# Refining a nanobody against a bacterial four-helix bundle

The target was a bacterial four-helix bundle protein, possibly one domain of a longer chain. Its binding site was mostly helical and mixed hydrophobic with charged side chains.

Target sequence: MFRFKKFQVYKDSKEFVKFCENVISKTKINHNKDLTVQIRRAMLSVILNIAEGSGCDTDKEFSRFLEISLRSVYEIVAAFDFAYDINLISELSFKEIENKAEQICKQLNGFRRSLKNKNVQL

Starting nanobody (VHH) sequence: QVQLVESGGGLVQAGGSLRLSCAASGFIFVIILTAWYRQAPGKEREWVAAIFSLRGSKRYADSVKGRFTISRDNAKNTVYLQMNSLKPEDTAVYYCNVETLDSSFDLLEYWGQGTQVTVSA

Co-folded model of the target and the binder:
């Protein structure tokens, strides 16, 4: 029934947010309450919008949820970029986040493109 | 540990209504969705309805659309299934299922013990 579990982008997004959580826990970000809350909210938004979007009746609505997931990935990158700017993480840690996020963005955009191609009337 | 307790089952005449509750207790890091399943005697378990946690999107099996409504009360950590216009074929044990993420972001699934719904002709 719940097809989102089979999507590669869902599996990879879970690994991405696990990586982000590890960075938060092992760095000075963990001591900045407001920043930590914002990053974790965006992390959950990536995963939960994929799951909920897959439950929609139409591919058009599913694509809209995937867009929200994509924007949440941008929020994560922006928040870690800020964390780097204020010396809460190293440049290496930020670059790892950015590289992993790029792969998720490619997968989300590819998925959205495939849904638009299937958006032919019945 | 995490426990799901269904309640609200019972015996009702055809055309009647029942409201099932699924109350969750224990620590849950993140809920993805809550679903109701049912299993009639001699039949395989079938999905009935689901509600997603983030935006509250709802899904229904075709056999119950227009008659059943799933809803959530976040303050009580409880999901409800309002069953109207009940038919004898709705007779089954109804199970609550919760799909979650643990703090390591691994999928973790919970099931309740079930509640009997019997609809008499």
């Amino acid at each position: 029934m719940f097809r989102f579990k089979k999507f590669q982008v869902y599996k990879d997004s879970k690994e991405f947010v696990k990586f982000c959580e590890n960075v938060i826990s092992k760095t000075k970000i963990n001591h900045n309450k407001d920043l930590t809350v914002q990053i974790r909210r965006a992390m959950l938004s990536v995963i939960l919008n994929i799951a909920e979007g897959s439950g929609c009746d139409t591919d058009k609505e599913f694509s809209r949820f995937l867009e929200i997931s994509l924007r949440s990935v941008y929020e994560i990158v922006a928040a870690f970029d800020f964390a780097y700017d204020i010396n809460l993480i190293s440049e290496l840690s930020f670059k790892e986040i950015e590289n992993k996020a790029e792969q998720i963005c490619k997968q989300l955009n590819g998925f959205r493109r495939s849904l638009k191609n299937k958006n032919v009337q019945l | 540990q995490v426990q799901l307790v269904e309640s609200g089952g019972g015996l009702v005449q055809a055309g009647g209504s029942l409201r099932l509750s699924c109350a969750a207790s224990g620590f849950i890091f993140v809920i993805i969705l809550t679903a109701w399943y049912r299993q009639a005697p001699g039949k395989e378990r079938e999905w009935v309805a689901a509600i997603f946690s983030l935006r509250g999107s709802k899904r229904y099996a075709d056999s119950v659309k227009g008659r059943f409504t799933i809803s959530r009360d976040n303050a009580k950590n409880t999901v409800y299934l309002q069953m109207n216009s009940l038919k004898p074929e709705d007779t089954a044990v109804y199970y609550c299922n919760v799909e979650t993420l643990d703090s390591s972001f691994d999928l973790l699934e919970y099931w309740g013990q079930g509640t009997q719904v019997t609809v008499s002709a």

Numbering is sequential along each chain and follows no antibody scheme. The nanobody's binding loops, CDR1 to CDR3, faced target residues including Phe2, Phe4, Lys5, Lys18, Leu44, Leu48 and Glu52. All structures and binding effects here were computed rather than measured. Each candidate was made from, and compared with, the working design, meaning the best sequence so far.

## 1. L54F

Binder Leu54, in CDR2, rested against target Leu48 and Asn49. With L54F, predicted binding deteriorated relative to the starting design. No reliable binding pose emerged, so a poor fit of the larger ring was only a possible explanation.

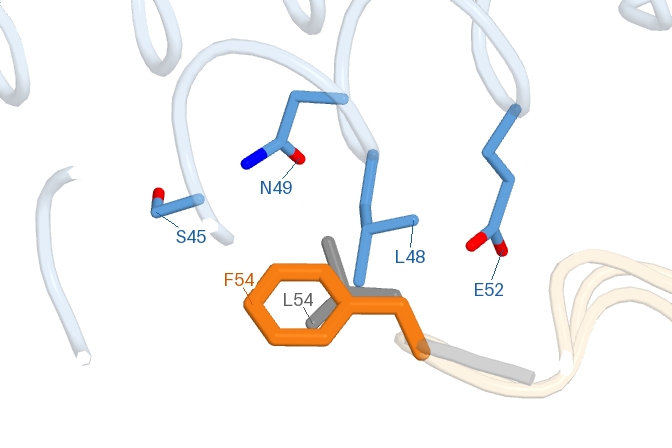
L54F, with the old side chain in gray, the new one in orange, and target residues including Leu48 and Asn49 in blue. Here and below, any dashes link polar atoms that lie close in one sampled model; the discussion ignores those that don't recur across predictions.

## 2. R59E

R59E reversed the charge of a CDR2 residue lying against target Gly55. The predicted outcome was essentially no change in affinity, and Arg59 stayed. The glutamate only grazed target Phe2 and Gly55, suggesting that little depended on this charge.

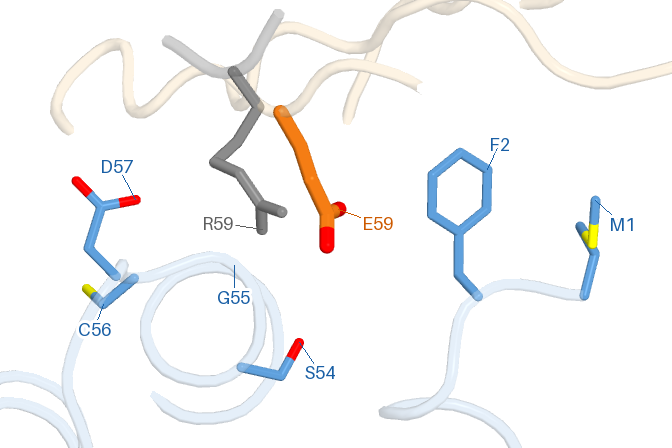
R59E near target Phe2, Gly55 and Asp57.

## 3. S57T

Binder Ser57, in CDR2, touched target Glu52 and made backbone and side-chain hydrogen bonds to it. There was reason to expect that S57T made binding stronger, and it entered the working design. Threonine kept the same contacts, which left the gain unexplained, although its branched side chain may have steadied the loop while preserving the hydroxyl.

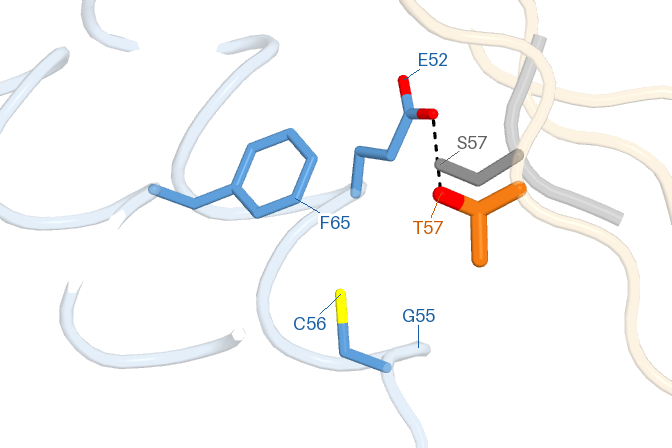
S57T beside target Glu52, Gly55 and Cys56.

## 4. I32Y+L54F

Binder Ile32, in CDR1, lightly touched target Phe4, Tyr10, Leu48 and Ala51. Binder Leu54 met target Leu48 and Asn49, with a backbone hydrogen bond to Glu52. With I32Y+L54F, predicted binding deteriorated sharply. The pose was uncertain; L54F had already been unfavorable alone, and the tyrosine's share could not be isolated.

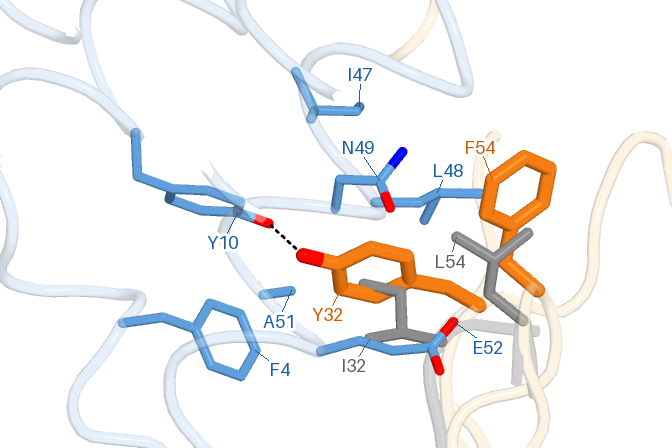
I32Y+L54F among target Phe4, Tyr10, Leu48 and Asn49.

## 5. L54I+L101N

L54I+L101N reshaped the side chain facing target Leu48 and Asn49 and put a polar amide in place of CDR3 Leu101, which skimmed target Tyr10, Ile47 and Leu48. The predicted outcome was a large loss of affinity. The complex could not be modelled with confidence, and either substitution might have been responsible.

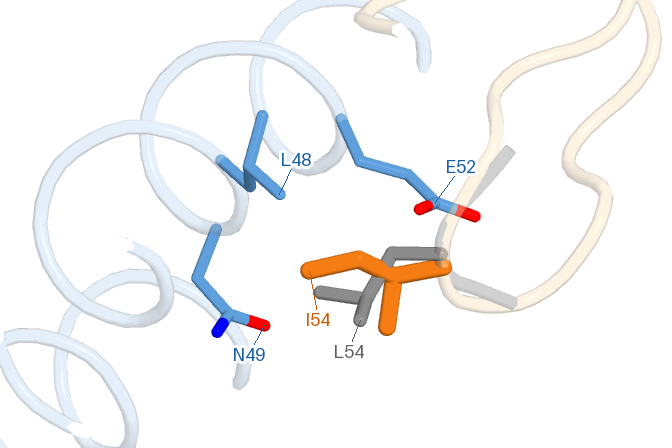
L54I beside target Leu48, Asn49 and Glu52.

## 6. F29Y+F52M

Binder Phe29, in CDR1, brushed target Leu44, while Phe52, in CDR2, lay across target Ala51, Glu52 and Gly55. There was reason to expect that F29Y+F52M made binding much weaker. No dependable pose was found. Trading a flat ring for flexible methionine may have cost packing, but the added hydroxyl at position 29 could also have mattered.

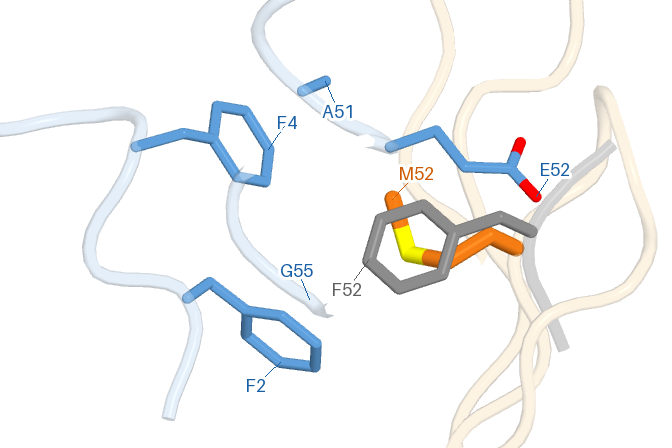
F52M near target Phe4, Ala51, Glu52 and Gly55.

## 7. F29I

F29I removed the CDR1 ring that brushed target Leu44. Relative to the working design, predicted binding deteriorated. Isoleucine held no lasting target contact; elsewhere, binder Leu101 settled against target Ile47 and framework Trp47 left target Met1. The ring apparently contributed more than its light contact suggested.

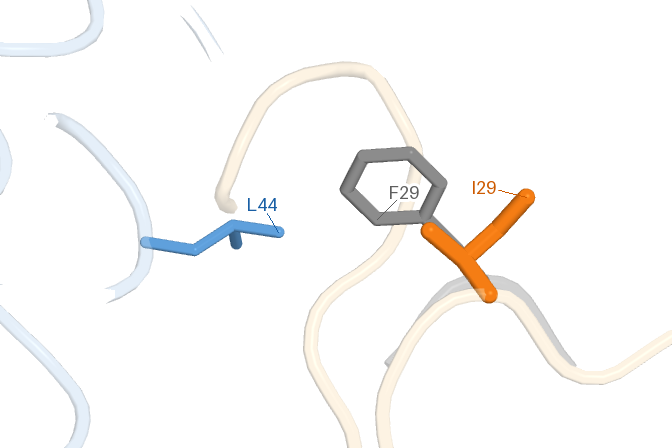
F29I with target Leu44.

## 8. E99R

E99R replaced the CDR3 glutamate that formed a salt bridge with target Lys5. The predicted outcome was a large loss of affinity. Arginine reached target Phe2 but brought a positive charge close to Lys5, probably turning attraction into repulsion.

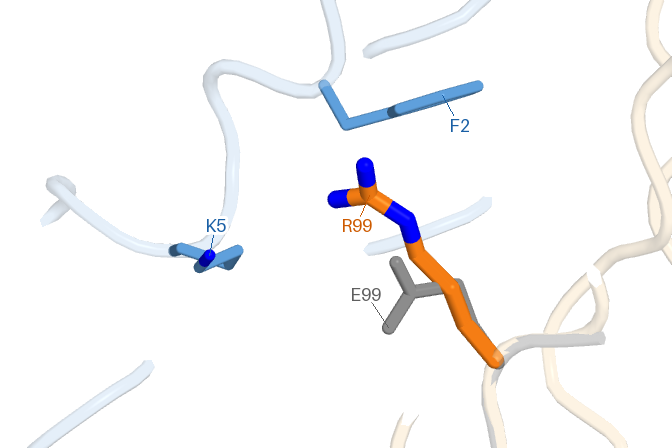
E99R beside target Phe2 and Lys5.

## 9. V30A

Binder Val30, in CDR1, sat against target Leu44 and Leu48. There was reason to expect that V30A made binding stronger, and it was carried forward with S57T. Alanine scarcely reached Leu44, while binder Leu101 gained contact with target Ile47. A small shift in how the loops sat may have helped, but the contacts gave no clear explanation.

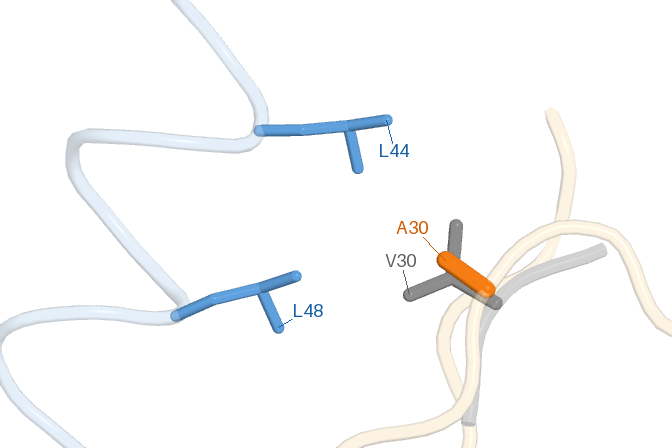
V30A near target Leu44 and Leu48.

## 10. F105D

Binder Phe105, in CDR3, nestled among target Val17, Glu21, Met43 and Leu44. With F105D, predicted binding deteriorated severely, and no trustworthy pose remained. Aspartate probably suited this patch poorly because burying a charge is costly, especially beside another acid such as Glu21.

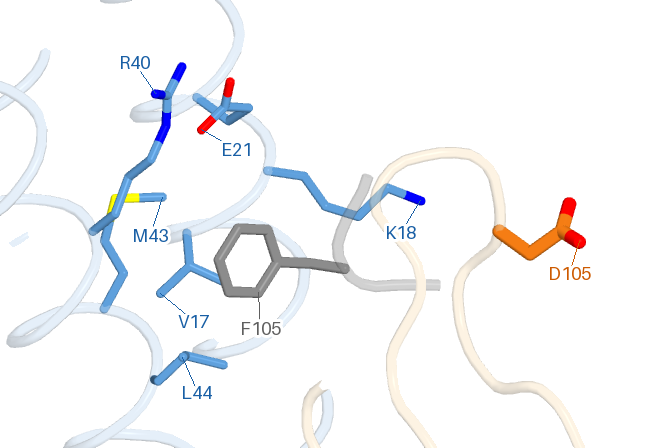
F105D laid onto the earlier design's pose, near target Val17, Glu21, Met43 and Leu44.

## 11. L54V+L107D

L54V+L107D shortened the CDR2 side chain against target Leu48 and Asn49 and replaced CDR3 Leu107, which grazed target Tyr10 and Lys14. The predicted outcome was a large gain of affinity, and both joined the working design.

Binder Val54 kept the Leu48 contact and the backbone hydrogen bond to target Glu52. Binder Asp107 gained a hydrogen bond to Tyr10 and a salt bridge with Lys14, while binder Trp47 and Arg55 lost packing against target Met1 and Glu52, respectively. The new polar pairings offered a plausible reason, but neither substitution was tested alone.

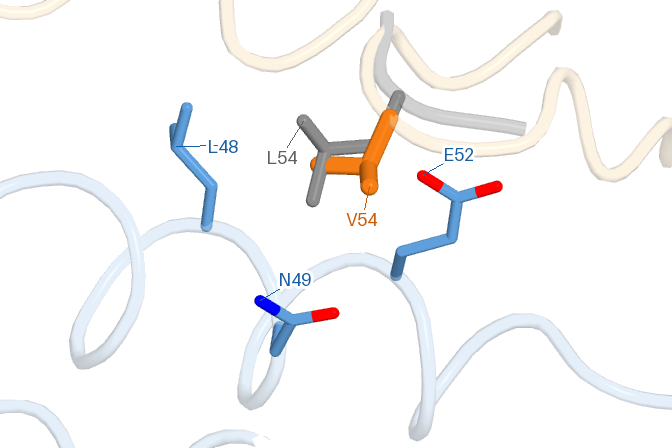
L54V beside target Leu48, Asn49 and Glu52.

## 12. L33W+F105W

Binder Leu33, in CDR1, contacted target Phe2 and Phe4, and binder Phe105 covered target Val17, Lys18, Glu21, Met43 and Leu44. There was reason to expect that L33W+F105W made binding weaker. Both tryptophans kept those partners, and Trp105 added a hydrogen bond to Glu21. CDR3 also gained packing against target Lys5 and Lys14, but binder Phe29 lost Leu44 and binder Phe52 lost Phe4. The extra bulk may have displaced neighboring rings.

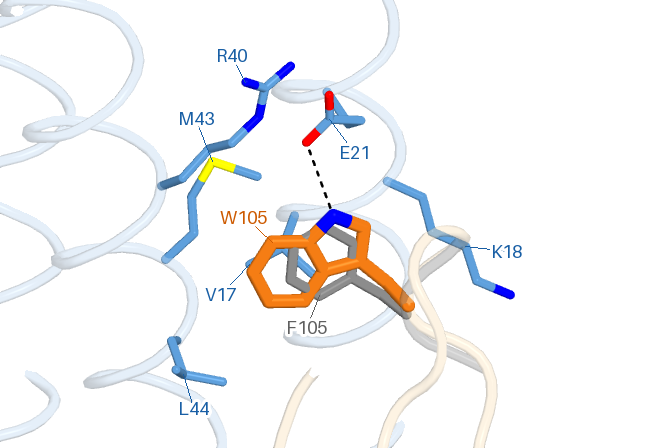
F105W among target Val17, Lys18, Glu21, Met43 and Leu44.

## 13. R55K+S104E

Binder Arg55, in CDR2, leaned on target Phe65 and made a backbone hydrogen bond to Glu52; CDR3 Ser104 just reached target Lys18. With R55K+S104E, predicted binding remained about the same, and neither was kept. The contacts persisted, as might be expected where lysine offered a similar long chain, and Glu104 formed no salt bridge.

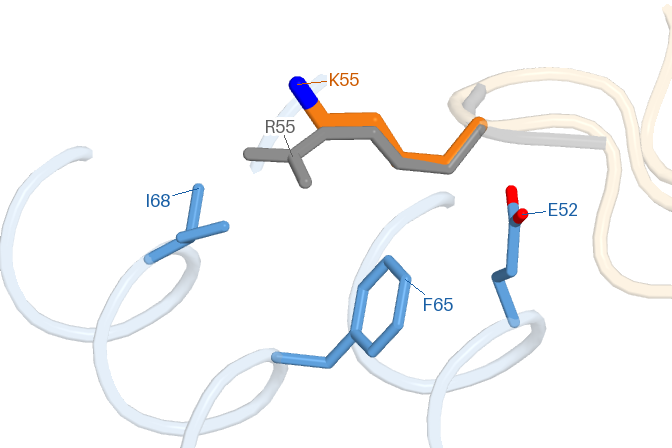
R55K near target Glu52, Phe65 and Ile68.

## 14. E99W

E99W exchanged the binder's salt-bridge partner for target Lys5 for a neutral aromatic residue. The predicted outcome was a loss of affinity. Tryptophan lay against Lys5, but packing apparently could not replace the charge pair. The loss was milder than with arginine, consistent with removing attraction without adding repulsion.

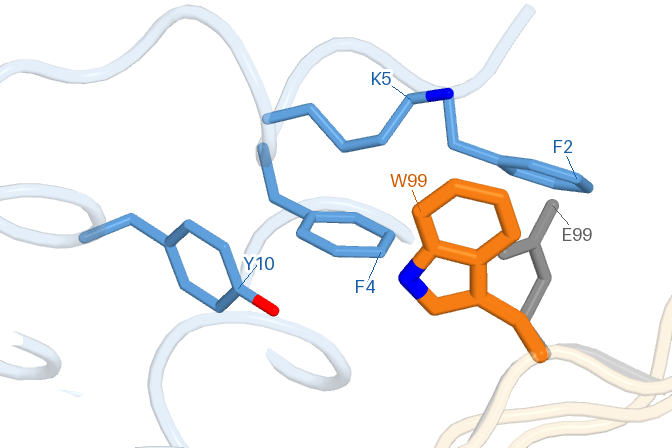
E99W near target Phe2, Phe4, Lys5 and Tyr10.

## 15. A30V

A30V restored the original CDR1 residue where alanine now rested on target Leu44. There was reason to expect that binding became neither stronger nor weaker, so Ala30 stayed. Valine regained target Leu48 while binder Phe29 lost Leu44, possibly an even trade. Alanine's earlier advantage therefore seemed to depend on the surrounding sequence.

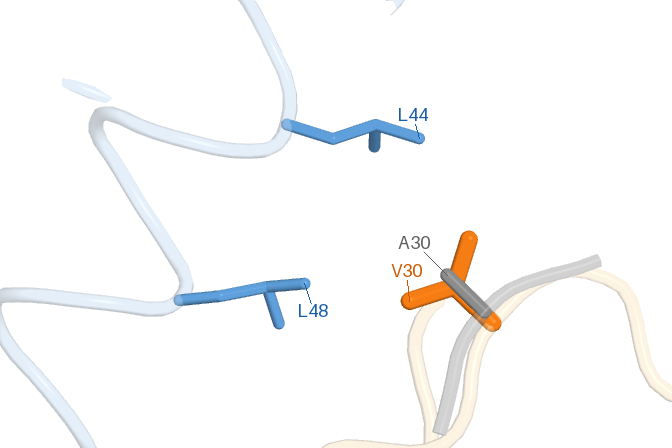
A30V near target Leu44 and Leu48.

## 16. F52I

Binder Phe52 spanned target Phe4, Ala51, Glu52 and Gly55. With F52I, predicted binding deteriorated greatly. Isoleucine retained only Ala51 and Glu52, and amid several contact shifts, binder Asp107 lost its hydrogen bond to target Tyr10. The shorter, branched side chain probably could not cover the surface that the ring had bridged.

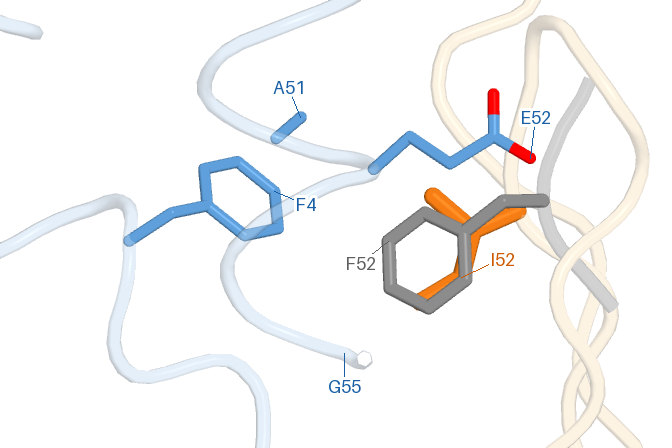
F52I beside target Phe4, Ala51, Glu52 and Gly55.

## 17. D106P

D106P replaced the CDR3 aspartate that formed a salt bridge with target Lys18. The predicted outcome was a large loss of affinity. Proline made no persistent target contact, and neighboring Phe105 lost target Glu21, although framework Trp47 regained target Met1. Besides removing the charge pair, proline may have distorted the loop by restricting its backbone.

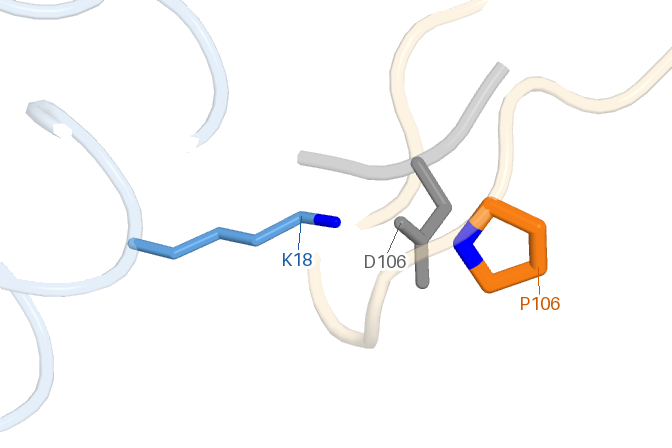
D106P with target Lys18.

## 18. S53G+F105A

Binder Ser53, in CDR2, lightly touched target Leu48 and Glu52, while binder Phe105 occupied the patch around target Val17 and Met43. There was reason to expect that S53G+F105A made binding much weaker. No convincing pose emerged. Loss of the ring was a plausible cause, given F105D, but glycine might also have loosened CDR2.

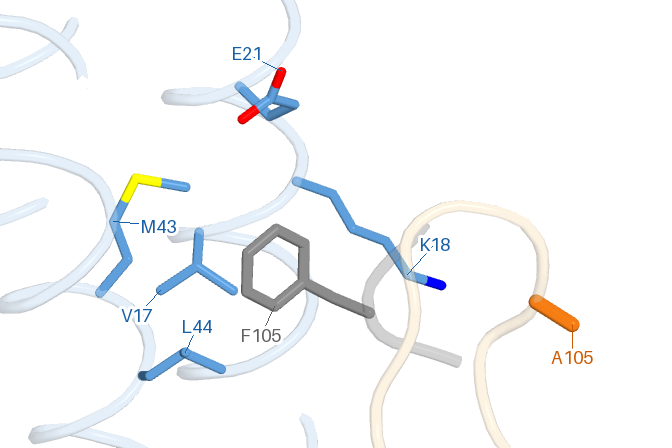
F105A laid onto the earlier design's pose, near target Val17, Met43 and Leu44.

## The final design

The best design was candidate 11, which carried V30A+L54V+S57T+L107D. It was predicted to bind far better than the starting nanobody, and its interface was modelled with confidence.

Final sequence: QVQLVESGGGLVQAGGSLRLSCAASGFIFAIILTAWYRQAPGKEREWVAAIFSVRGTKRYADSVKGRFTISRDNAKNTVYLQMNSLKPEDTAVYYCNVETLDSSFDDLEYWGQGTQVTVSA

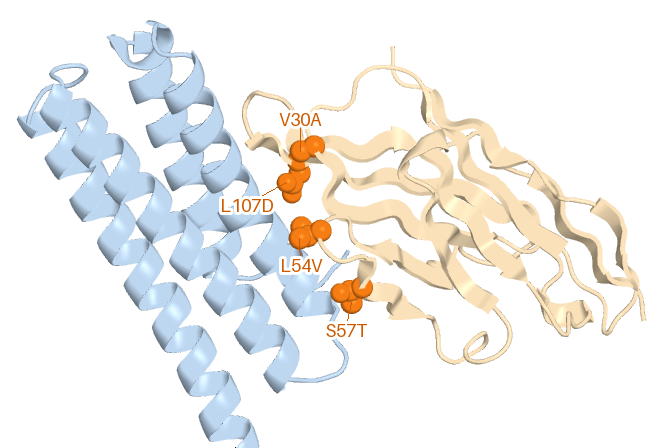
The whole final complex, with the target pale blue, the binder pale orange, and side chains that differ from the start as orange spheres.

## What this target wants from a binder

The predictions favored acidic CDR3 residues facing the target's lysines: Glu99 with Lys5, Asp106 with Lys18, and Asp107 with Lys14 as well as Tyr10. They also favored phenylalanine at binder position 52, spanning target Phe4 and Ala51, at 105, against target Val17, Met43 and Leu44, and at 29, beside Leu44.

In CDR2, the preferred design held target Glu52 through backbone hydrogen bonds from positions 54 to 57 and the hydroxyl of Thr57. Compact valine was accepted at 54, though only tested together with Asp107. Binder position 30 ultimately suited alanine or valine, and positions 55, 59 and 104 tolerated the substitutions tried.

The predictions argued against a positive or aromatic residue at binder position 99, proline at 106, phenylalanine at 54, paired tryptophans at 33 and 105, and removal of the rings at 29, 52 or 105.